# Two Helices on an Anti-Sigma Factor Antagonist: An Annotated Walk-Through

Target, an anti-sigma factor antagonist from Enterobacterales: MNFETQSVGNVLVVSPLSRRLDASLSMQFKEEIQAMIVQGSNRILLDFSQVDFIDSSCLGALVSLLKTLQGKGQLAICSLNSNIQGMFKLTRMDKIFTIGVDQQTTLQQMSQQ

Starting binder, a 67-residue minibinder: PRATAADARERRRRRRRYRRALEALEDIIERLIAEDDDDDGDDLLDKIEEALDLLLEEEERAAEDDD

Predicted structure:
């Protein structure tokens, strides 16, 4: 799957370019971000501006990434559409992830940690 | 498309299992928030992953049962 990456300060901004992150792609998505973590990126912002749909497999992948960074770094998410925001709220994932409306706002949130 | 009584019962069972998985997530998340303790985070994140796996399994099992 394709990503756009950009370093902003000490944060790696990763933008998945797939419109859907479902069971067909969620493992690859997780593995590629984990590889970035192994390479030394421990402050990661996932920009979902190109993502139209996720399912529970994507949420599982995100929790796995949060576990990988626990105590070592930081994971944040931004630019969720309204359907995806609803899924985060329904599953209460909005309580355990740092979520911002866009990159700029979320980068400011991350800098306060 | 026509729904049978068996189809309706299966959709109701799937909704109940899905709802139970969501309730388990809510309980786990409330414990995570209430503890406000980074050391217990690994155990609760593992439990969240398990609950999300149950959600996925129920969706996949329901799709297989329609076959």
């Amino acid at each position: 799957m394709n990503f756009e990456t950009q370093s902003v300060g000490n944060v790696l901004v990763v933008s998945p370019l797939s419109r859907r992150l479902d069971a067909s792609l969620s493992m690859q998505f997780k593995e590629e971000i984990q590889a970035m973590i192994v390479q030394g990126s421990n402050r990661i912002l996932l920009d979902f501006s190109q993502v139209d749909f996720i399912d529970s497999s994507c949420l599982g992948a995100l929790v796995s990434l949060l576990k990988t960074l626990q105590g070592k770094g930081q994971l944040a998410i931004c630019s969720l559409n309204s359907n995806i925001q609803g899924m985060f709220k329904l599953t209460r994932m909005d309580k355990i992830f740092t979520i911002g409306v866009d990159q700029q706002t979320t980068l400011q949130q991350m800098s306060q940690q | 498309p026509r729904a049978t009584a068996a189809d309706a019962r299966e959709r109701r069972r799937r909704r109940r299992r899905y709802r139970r998985a969501l309730e388990a997530l809510e309980d786990i998340i409330e414990r995570l928030i209430a503890e406000d303790d980074d050391d217990d985070g690994d155990d609760l994140l593992d439990k969240i992953e398990e609950a999300l796996d149950l959600l996925l399994e129920e969706e996949e099992r329901a799709a297989e049962d329609d076959d």

## The site and the starting interface

Every structure and every outcome here is computed: a model predicts the complex and judges its interface, and nothing has been measured in a laboratory.

The target's site is mostly helical. One stretch runs from Ser56 through Leu59, Gly60, Val63 and Ser64 to Lys67; another runs from Leu90 to Ile96 and includes Arg92 and Lys95. The site therefore mixes nonpolar surface with positive charge. In the starting model, the binder's helix 1 lies against the Leu90 to Ile96 stretch, and its helix 2 against the Ser56 to Lys67 stretch. Each candidate below is compared with the parent, meaning the best design so far.

## The end of helix 2 and the Arg92 contact

The first candidate carries one mutation, Glu59 to Asp, near the end of binder helix 2. In the parent, Glu59 only grazes the target's Ser56. Predicted affinity decreases sharply, and the parent stays. The model finds no reliable placement for Asp59, so its contacts cannot be read. Asp keeps the charge but is shorter, so reach may matter here.

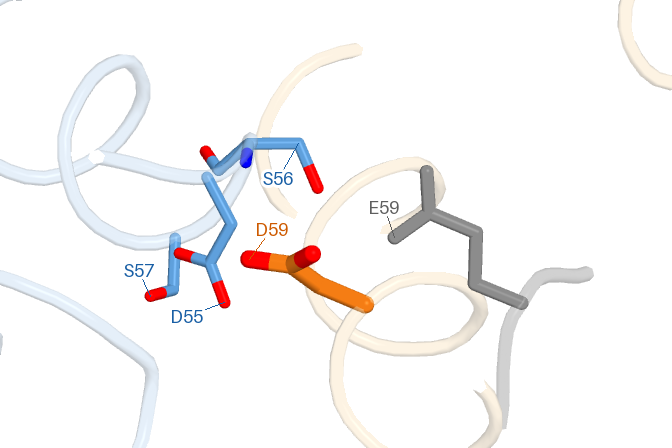
Glu59 to Asp near target residues Asp55, Ser56 and Ser57, with the old side chain gray, the new one orange and the target blue, drawn on the parent's pose. Each close-up shows one of several predicted models, with close polar atoms joined by dashes; a bond that most other predictions lack is treated as absent in the text.

The next candidate changes Glu26 to Arg in the middle of helix 1, where Glu26 touches the target's Arg92 and forms a salt bridge with it. The modelled interface holds about level, and the parent is kept. Arg26 still touches Arg92, now with like charges close together, while binder Glu49 loses its contact and hydrogen bond with the target's Ser64. Contact with Arg92 probably offsets some of the lost charge pairing.

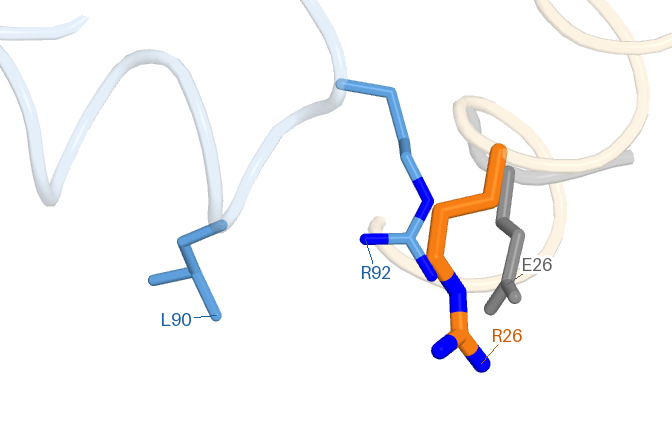
Glu26 to Arg beside target residues Leu90 and Arg92.

## Across both helices, from Thr91 to Val63

Three mutations come together in this candidate: Leu25 to Arg, Ile48 to Val and Glu49 to His. Leu25 touches the target's Thr91, and Ile48 touches Val63 and Met93. Glu49 touches Val63, Ser64 and Lys67, with a side-chain hydrogen bond to the backbone of Ser64 and a salt bridge to Lys67. The modelled interface deteriorates severely, so the parent remains. No dependable new contacts emerge. Charge in place of nonpolar Leu25 is one possible cost, but the three effects cannot be separated.

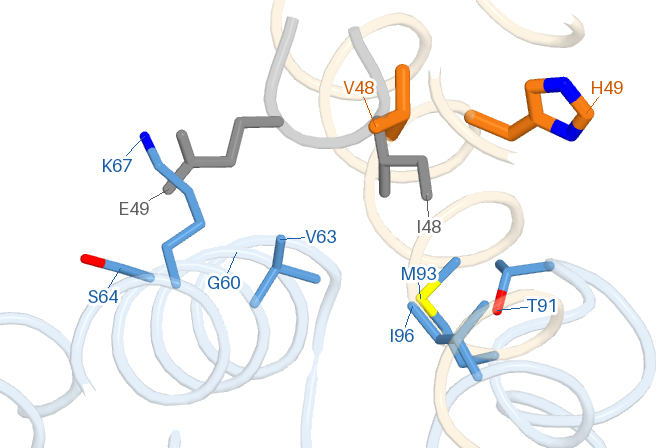
Ile48 to Val and Glu49 to His near target residues Val63, Ser64, Lys67 and Met93, drawn on the parent's pose.

Another candidate combines Glu26 to Thr, Leu52 to Lys and Leu55 to Gln. Glu26 holds its salt bridge with the target's Arg92, Leu52 sits against Leu59 and Gly60, and Leu55 comes only marginally near Ser56 and Thr91. Against the parent, which is retained, predicted affinity falls steeply. The model gives no trustworthy position for the new side chains. Lys52 would bring charge to a nonpolar patch, a plausible but unisolated cause.

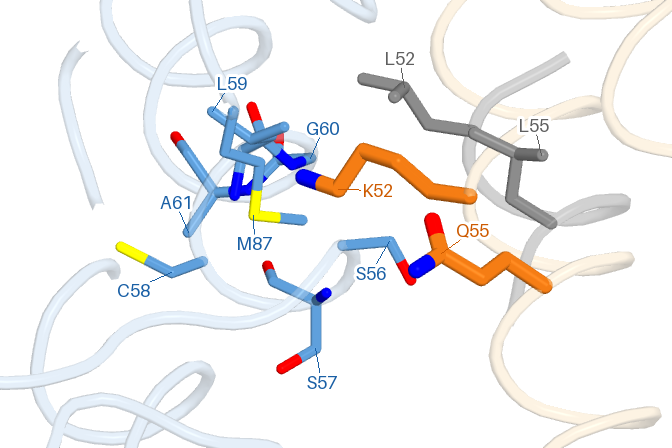
Leu52 to Lys and Leu55 to Gln near target residues Ser56, Leu59 and Gly60, drawn on the parent's pose.

The following candidate joins Leu25 to Asp, Glu30 to Arg and Glu49 to Trp. Leu25 meets the target's Thr91, Glu30 lies at the fringe of Arg92, and Glu49 has the Val63, Ser64 and Lys67 contacts already described. Predicted affinity drops by a large margin, leaving the parent in place. Again the new contacts are unreadable. Arg30 would set positive charge near positive Arg92, which may contribute, though no single mutation can be blamed.

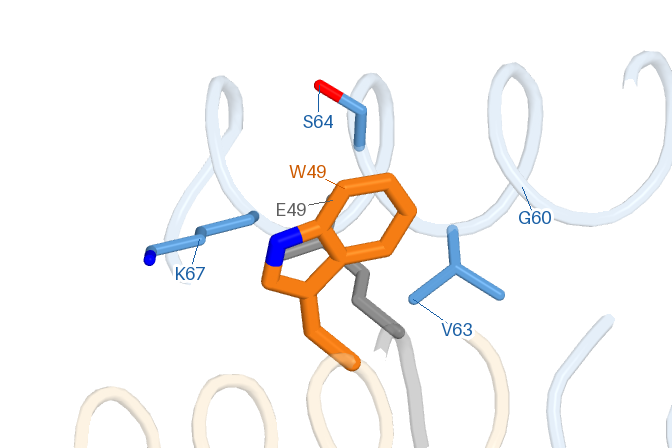
Glu49 to Trp near target residues Gly60, Val63, Ser64 and Lys67.

## The Lys67 and Gln70 corner

Here one mutation is made, Asp46 to Tyr, in the first half of helix 2. Asp46 forms a salt bridge with the target's Lys67. The modelled interface deteriorates greatly, and the parent carries on. Tyr46 has no well-defined contacts in the model. Tyr is uncharged, so the likely loss is the attraction to Lys67.

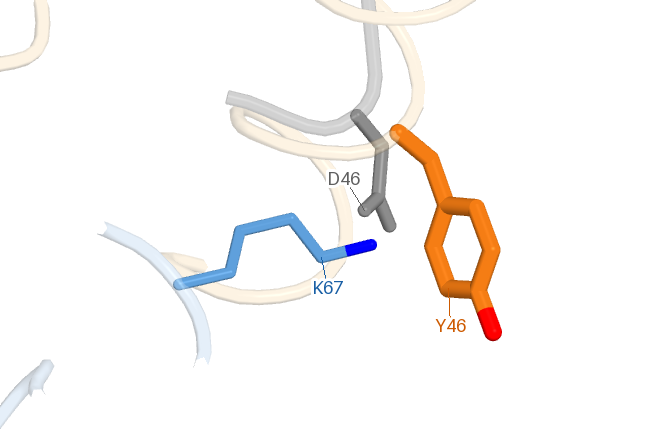
Asp46 to Tyr beside target residue Lys67.

One turn earlier in helix 2, this candidate changes Asp42 to Met. Asp42 makes only slight contact with the target's Gln70. Predicted affinity increases, and the Met42 design becomes the new parent. Met42 now rests against Lys67, although binder Glu49 gives up its contact with Ser64. The longer side chain probably offers contact that Asp could not.

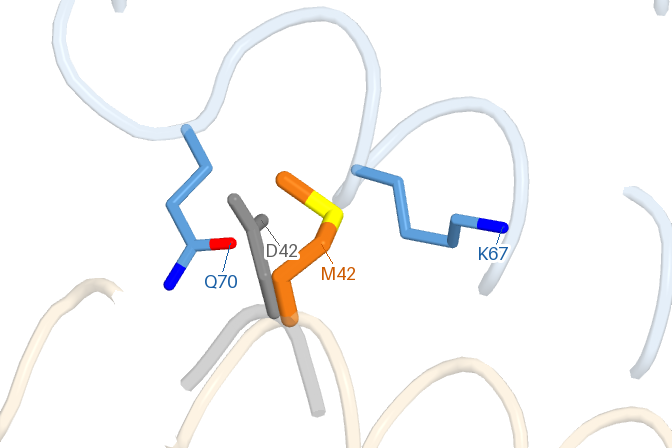
Asp42 to Met near target residues Lys67 and Gln70.

## The Leu90 to Ile96 stretch and the end of helix 2

From the Met42 parent, a candidate takes Leu22 to Tyr, Leu55 to Lys and Leu56 to Lys. Leu22, on helix 1, touches the target's Leu90 and Thr91; on helix 2, Leu55 skirts Ser56 and Thr91, and Leu56 touches Ser57. The result is a large decrease in predicted affinity, and the parent is unchanged. None of the three new residues is placed with confidence. Adding charge at 55 and 56 may hurt, but Tyr22 could equally be responsible.

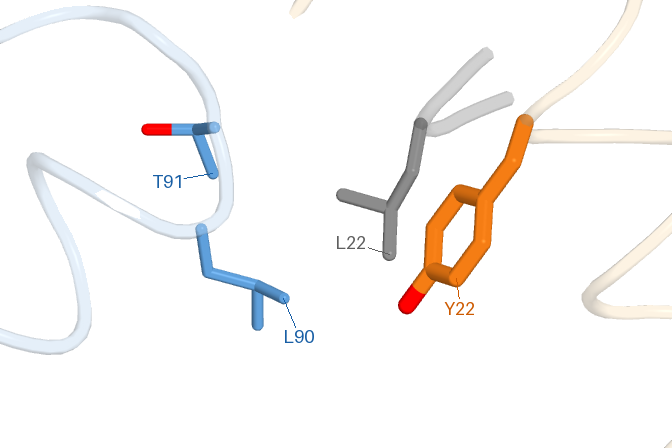
Leu22 to Tyr near target residues Leu90 and Thr91, drawn on the parent's pose.

The next set is Ile29 to Leu, Ile33 to Val and Asp38 to Arg. Ile29 touches the target's Arg92, Met93, Lys95 and Ile96, Ile33 touches Lys95, and Asp38, at the start of helix 2, has no steady contact. The modelled interface deteriorates badly; the parent stands. No new contacts can be trusted. Val33 is smaller and may lose touch with Lys95, but the contacts do not single out a cause.

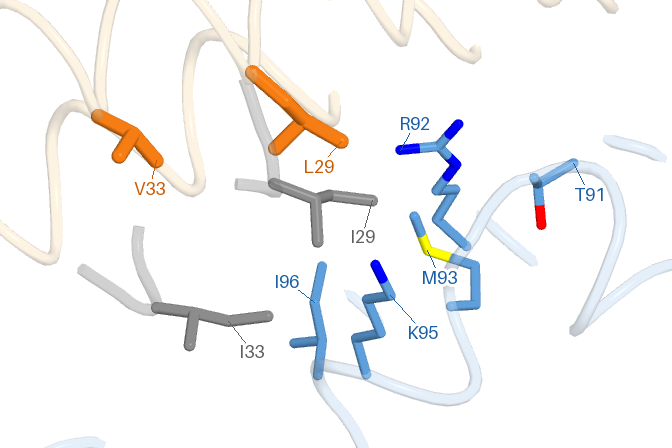
Ile29 to Leu and Ile33 to Val near target residues Arg92, Met93, Lys95 and Ile96.

This candidate changes Met42 to Pro, Glu59 to Val and Glu60 to Gln, all on helix 2. Met42 touches the target's Lys67, and Glu60 only brushes Ala23. In this parent, Glu59 hydrogen-bonds through its side chain to both the backbone and side chain of Ser56, despite the like charge of nearby Asp55. Predicted affinity falls far below the parent's, which is kept. The new contacts are undefined. Val59 cannot make those side-chain hydrogen bonds, a likely but unproven part of the loss.

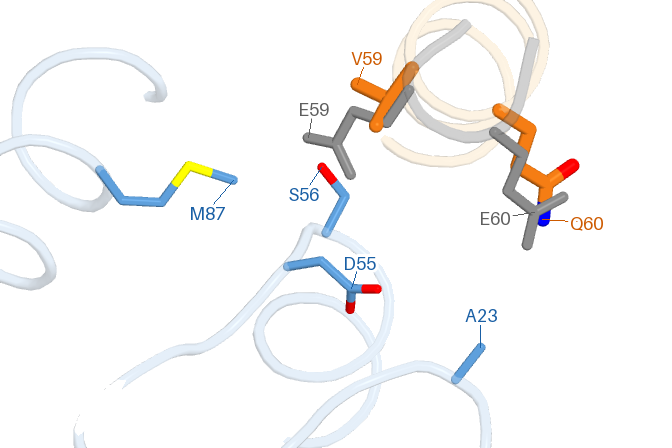
Glu59 to Val and Glu60 to Gln near target residues Ala23, Asp55 and Ser56, drawn on the parent's pose.

Glu59 to Asp is tried again, alone, now in the Met42 parent, where Glu59 has the two hydrogen bonds to the target's Ser56. As in the starting design, the modelled interface deteriorates sharply, and the parent is retained. Asp59 gets no reliable contacts. The shared charge and shorter length again suggest that reach to Ser56 matters.

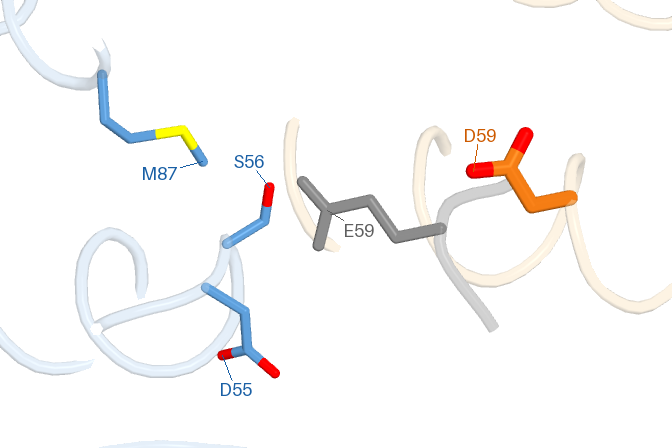
Glu59 to Asp near target residues Asp55 and Ser56, drawn on the parent's pose.

Three nonpolar positions change next: Ile29 to Glu, Ile33 to Leu and Ile48 to Val. Ile29 spans the target's Arg92, Met93, Lys95 and Ile96, Ile33 touches Lys95, and Ile48 touches Val63 and Met93. Predicted affinity declines heavily, so the parent persists. The model does not settle the new side chains. Glu29 would place charge against nonpolar Met93 and Ile96, a reasonable suspect within an unseparated group.

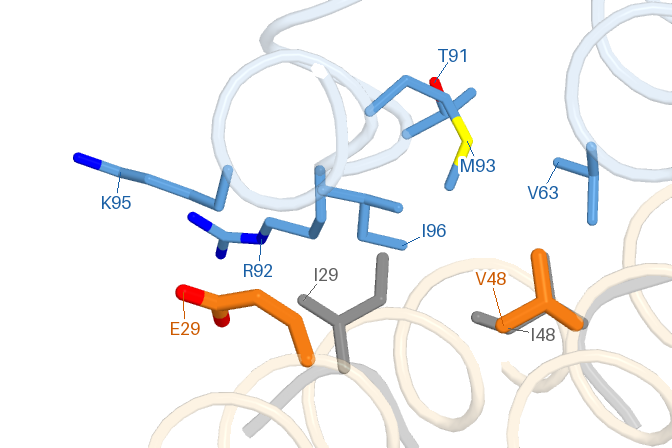
Ile29 to Glu and Ile48 to Val near target residues Val63, Arg92, Met93 and Ile96.

## Arg92, Lys67 and the Gly60 patch

This candidate pairs Glu26 to Thr with Asp46 to Trp and Leu52 to Asn. Glu26 and Asp46 form salt bridges with the target's Arg92 and Lys67 respectively, and Leu52 touches Leu59. The modelled interface is far poorer than the parent's, and the parent is not replaced. No new contact is dependable. Trp46, like Tyr46, lacks the negative charge that pairs with Lys67, though the other two mutations may also contribute.

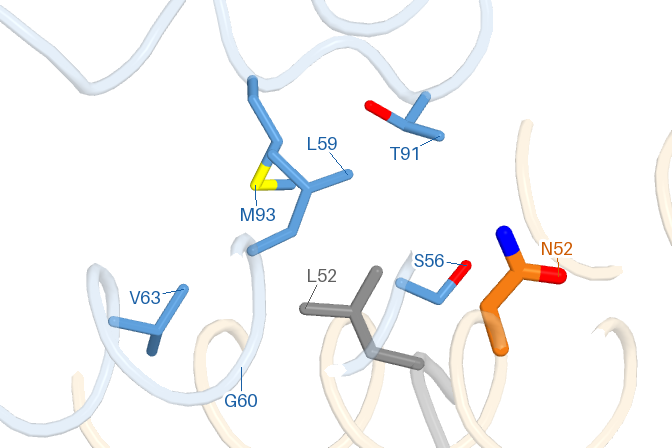
Leu52 to Asn near target residues Leu59, Gly60 and Val63, drawn on the parent's pose.

Glu26 to Arg returns as a lone mutation, replacing the Glu26 salt bridge with the target's Arg92 in the Met42 parent. Predicted affinity decreases plainly, and the parent stays. Arg26 touches Leu90 and Arg92. Losing the opposite-charge pair is a probable cost, one that appears smaller in the starting design.

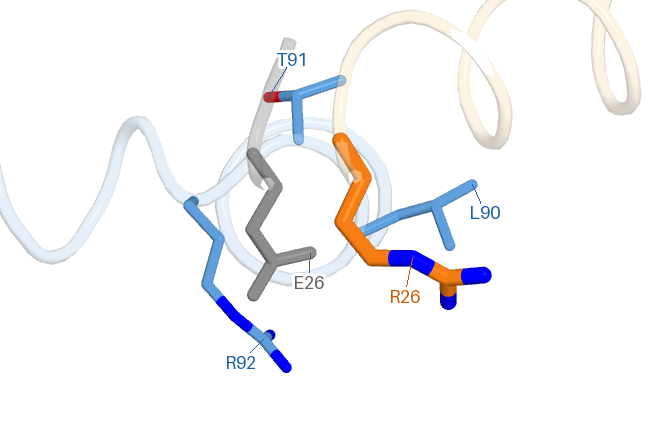
Glu26 to Arg near target residues Leu90, Thr91 and Arg92, with the old binder laid onto the new pose.

On helix 2, the next candidate combines Gly41 to Arg, Leu55 to Met and Leu56 to Gly. Gly41 just reaches the target's Gln70, Leu55 is marginal to Ser56 and Thr91, and Leu56 touches Ser57. The modelled interface improves greatly, and this design becomes the parent. Arg41 and Met55 keep the same slight contacts, while Gly56 has only faint ones with Ser56 and Ser57. Elsewhere, Met42 gains Gln70, Glu49 regains Ser64 and Leu52 regains Gly60. These modest shifts do not explain so large a gain, nor show which mutation drives it.

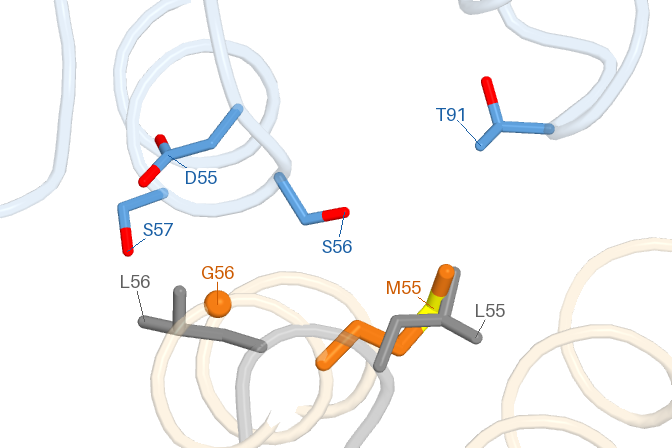
Leu55 to Met and Leu56 to Gly near target residues Ser56, Ser57 and Thr91.

The candidate built on that parent carries Glu26 to Arg, Ile33 to Leu and Glu49 to Leu. Glu26 has its salt bridge with the target's Arg92, Ile33 touches Lys95, and Glu49 touches Ser64 and pairs with Lys67. Predicted affinity increases, and the triple mutant is carried forward. Arg26 hydrogen-bonds to the backbone of Leu90 and touches Thr91 and Arg92, despite the like charge, while binder Glu30 gains a salt bridge with Arg92. Leu33 keeps Lys95. Leu49 gives up the Lys67 pairing for contact with Gly60 and Val63, and binder Leu45 loses Val63. A nonpolar side chain plausibly suits Val63, but the credit remains shared.

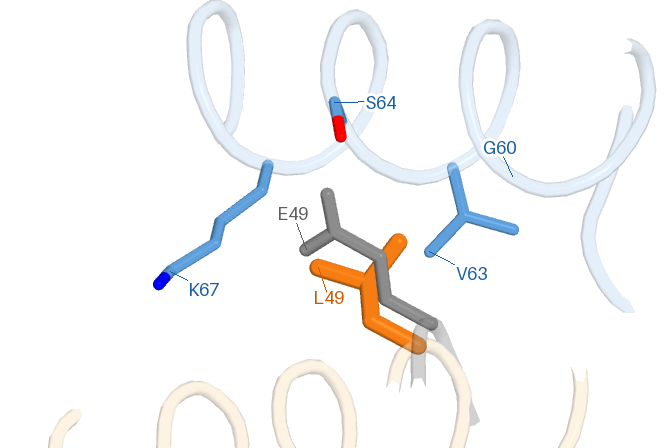
Glu49 to Leu near target residues Gly60, Val63, Ser64 and Lys67.

## The overall best design

The last parent is the best overall, with a far stronger predicted interface than the starting design: PRATAADARERRRRRRRYRRALEALRDIIERLLAEDDDDDRMDLLDKILEALDLMGEEEERAAEDDD

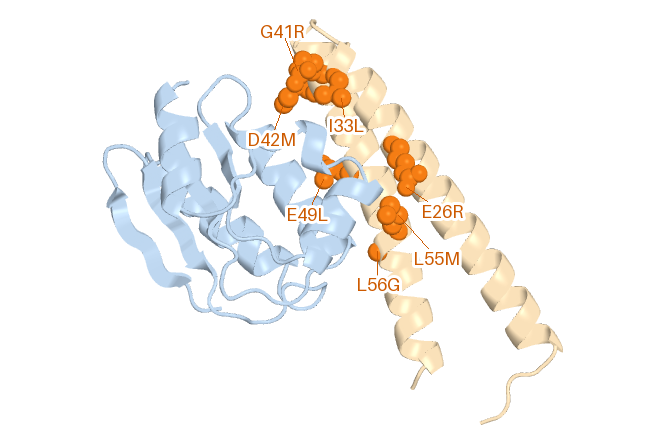
The whole final complex, with the target pale blue, the binder pale orange and the side chains that differ from the start shown as orange spheres.

## What this target wants from a binder

The predictions favor a nonpolar face on both binder helices. On helix 1, Leu22, Leu25, Ile29 and Leu33 cover the target's Leu90 to Lys95. On helix 2, Leu45, Ile48, Leu49 and Leu52 cover Leu59 to Lys67, with Met42 reaching Lys67 and Gln70. Charge at 25, 29 or 52 appears only in groups that fare much worse, so avoiding it is sensible but unproven.

Acids matter at particular points. Asp46 is best kept opposite Lys67, since Tyr alone is predicted to be costly there. Glu59 is best kept at full length near Ser56, because even Asp fares far worse in two parents. Glu30 can answer Arg92.

Position 26 depends on its surroundings: Arg alone is neutral or harmful, yet it belongs to the best design. Position 49 accepts Leu within that same group, while His and Trp appear only in failing ones. Positions 55 and 56 seem to need little direct contact, as Met and Gly sit in a much improved design, but their separate effects remain unknown.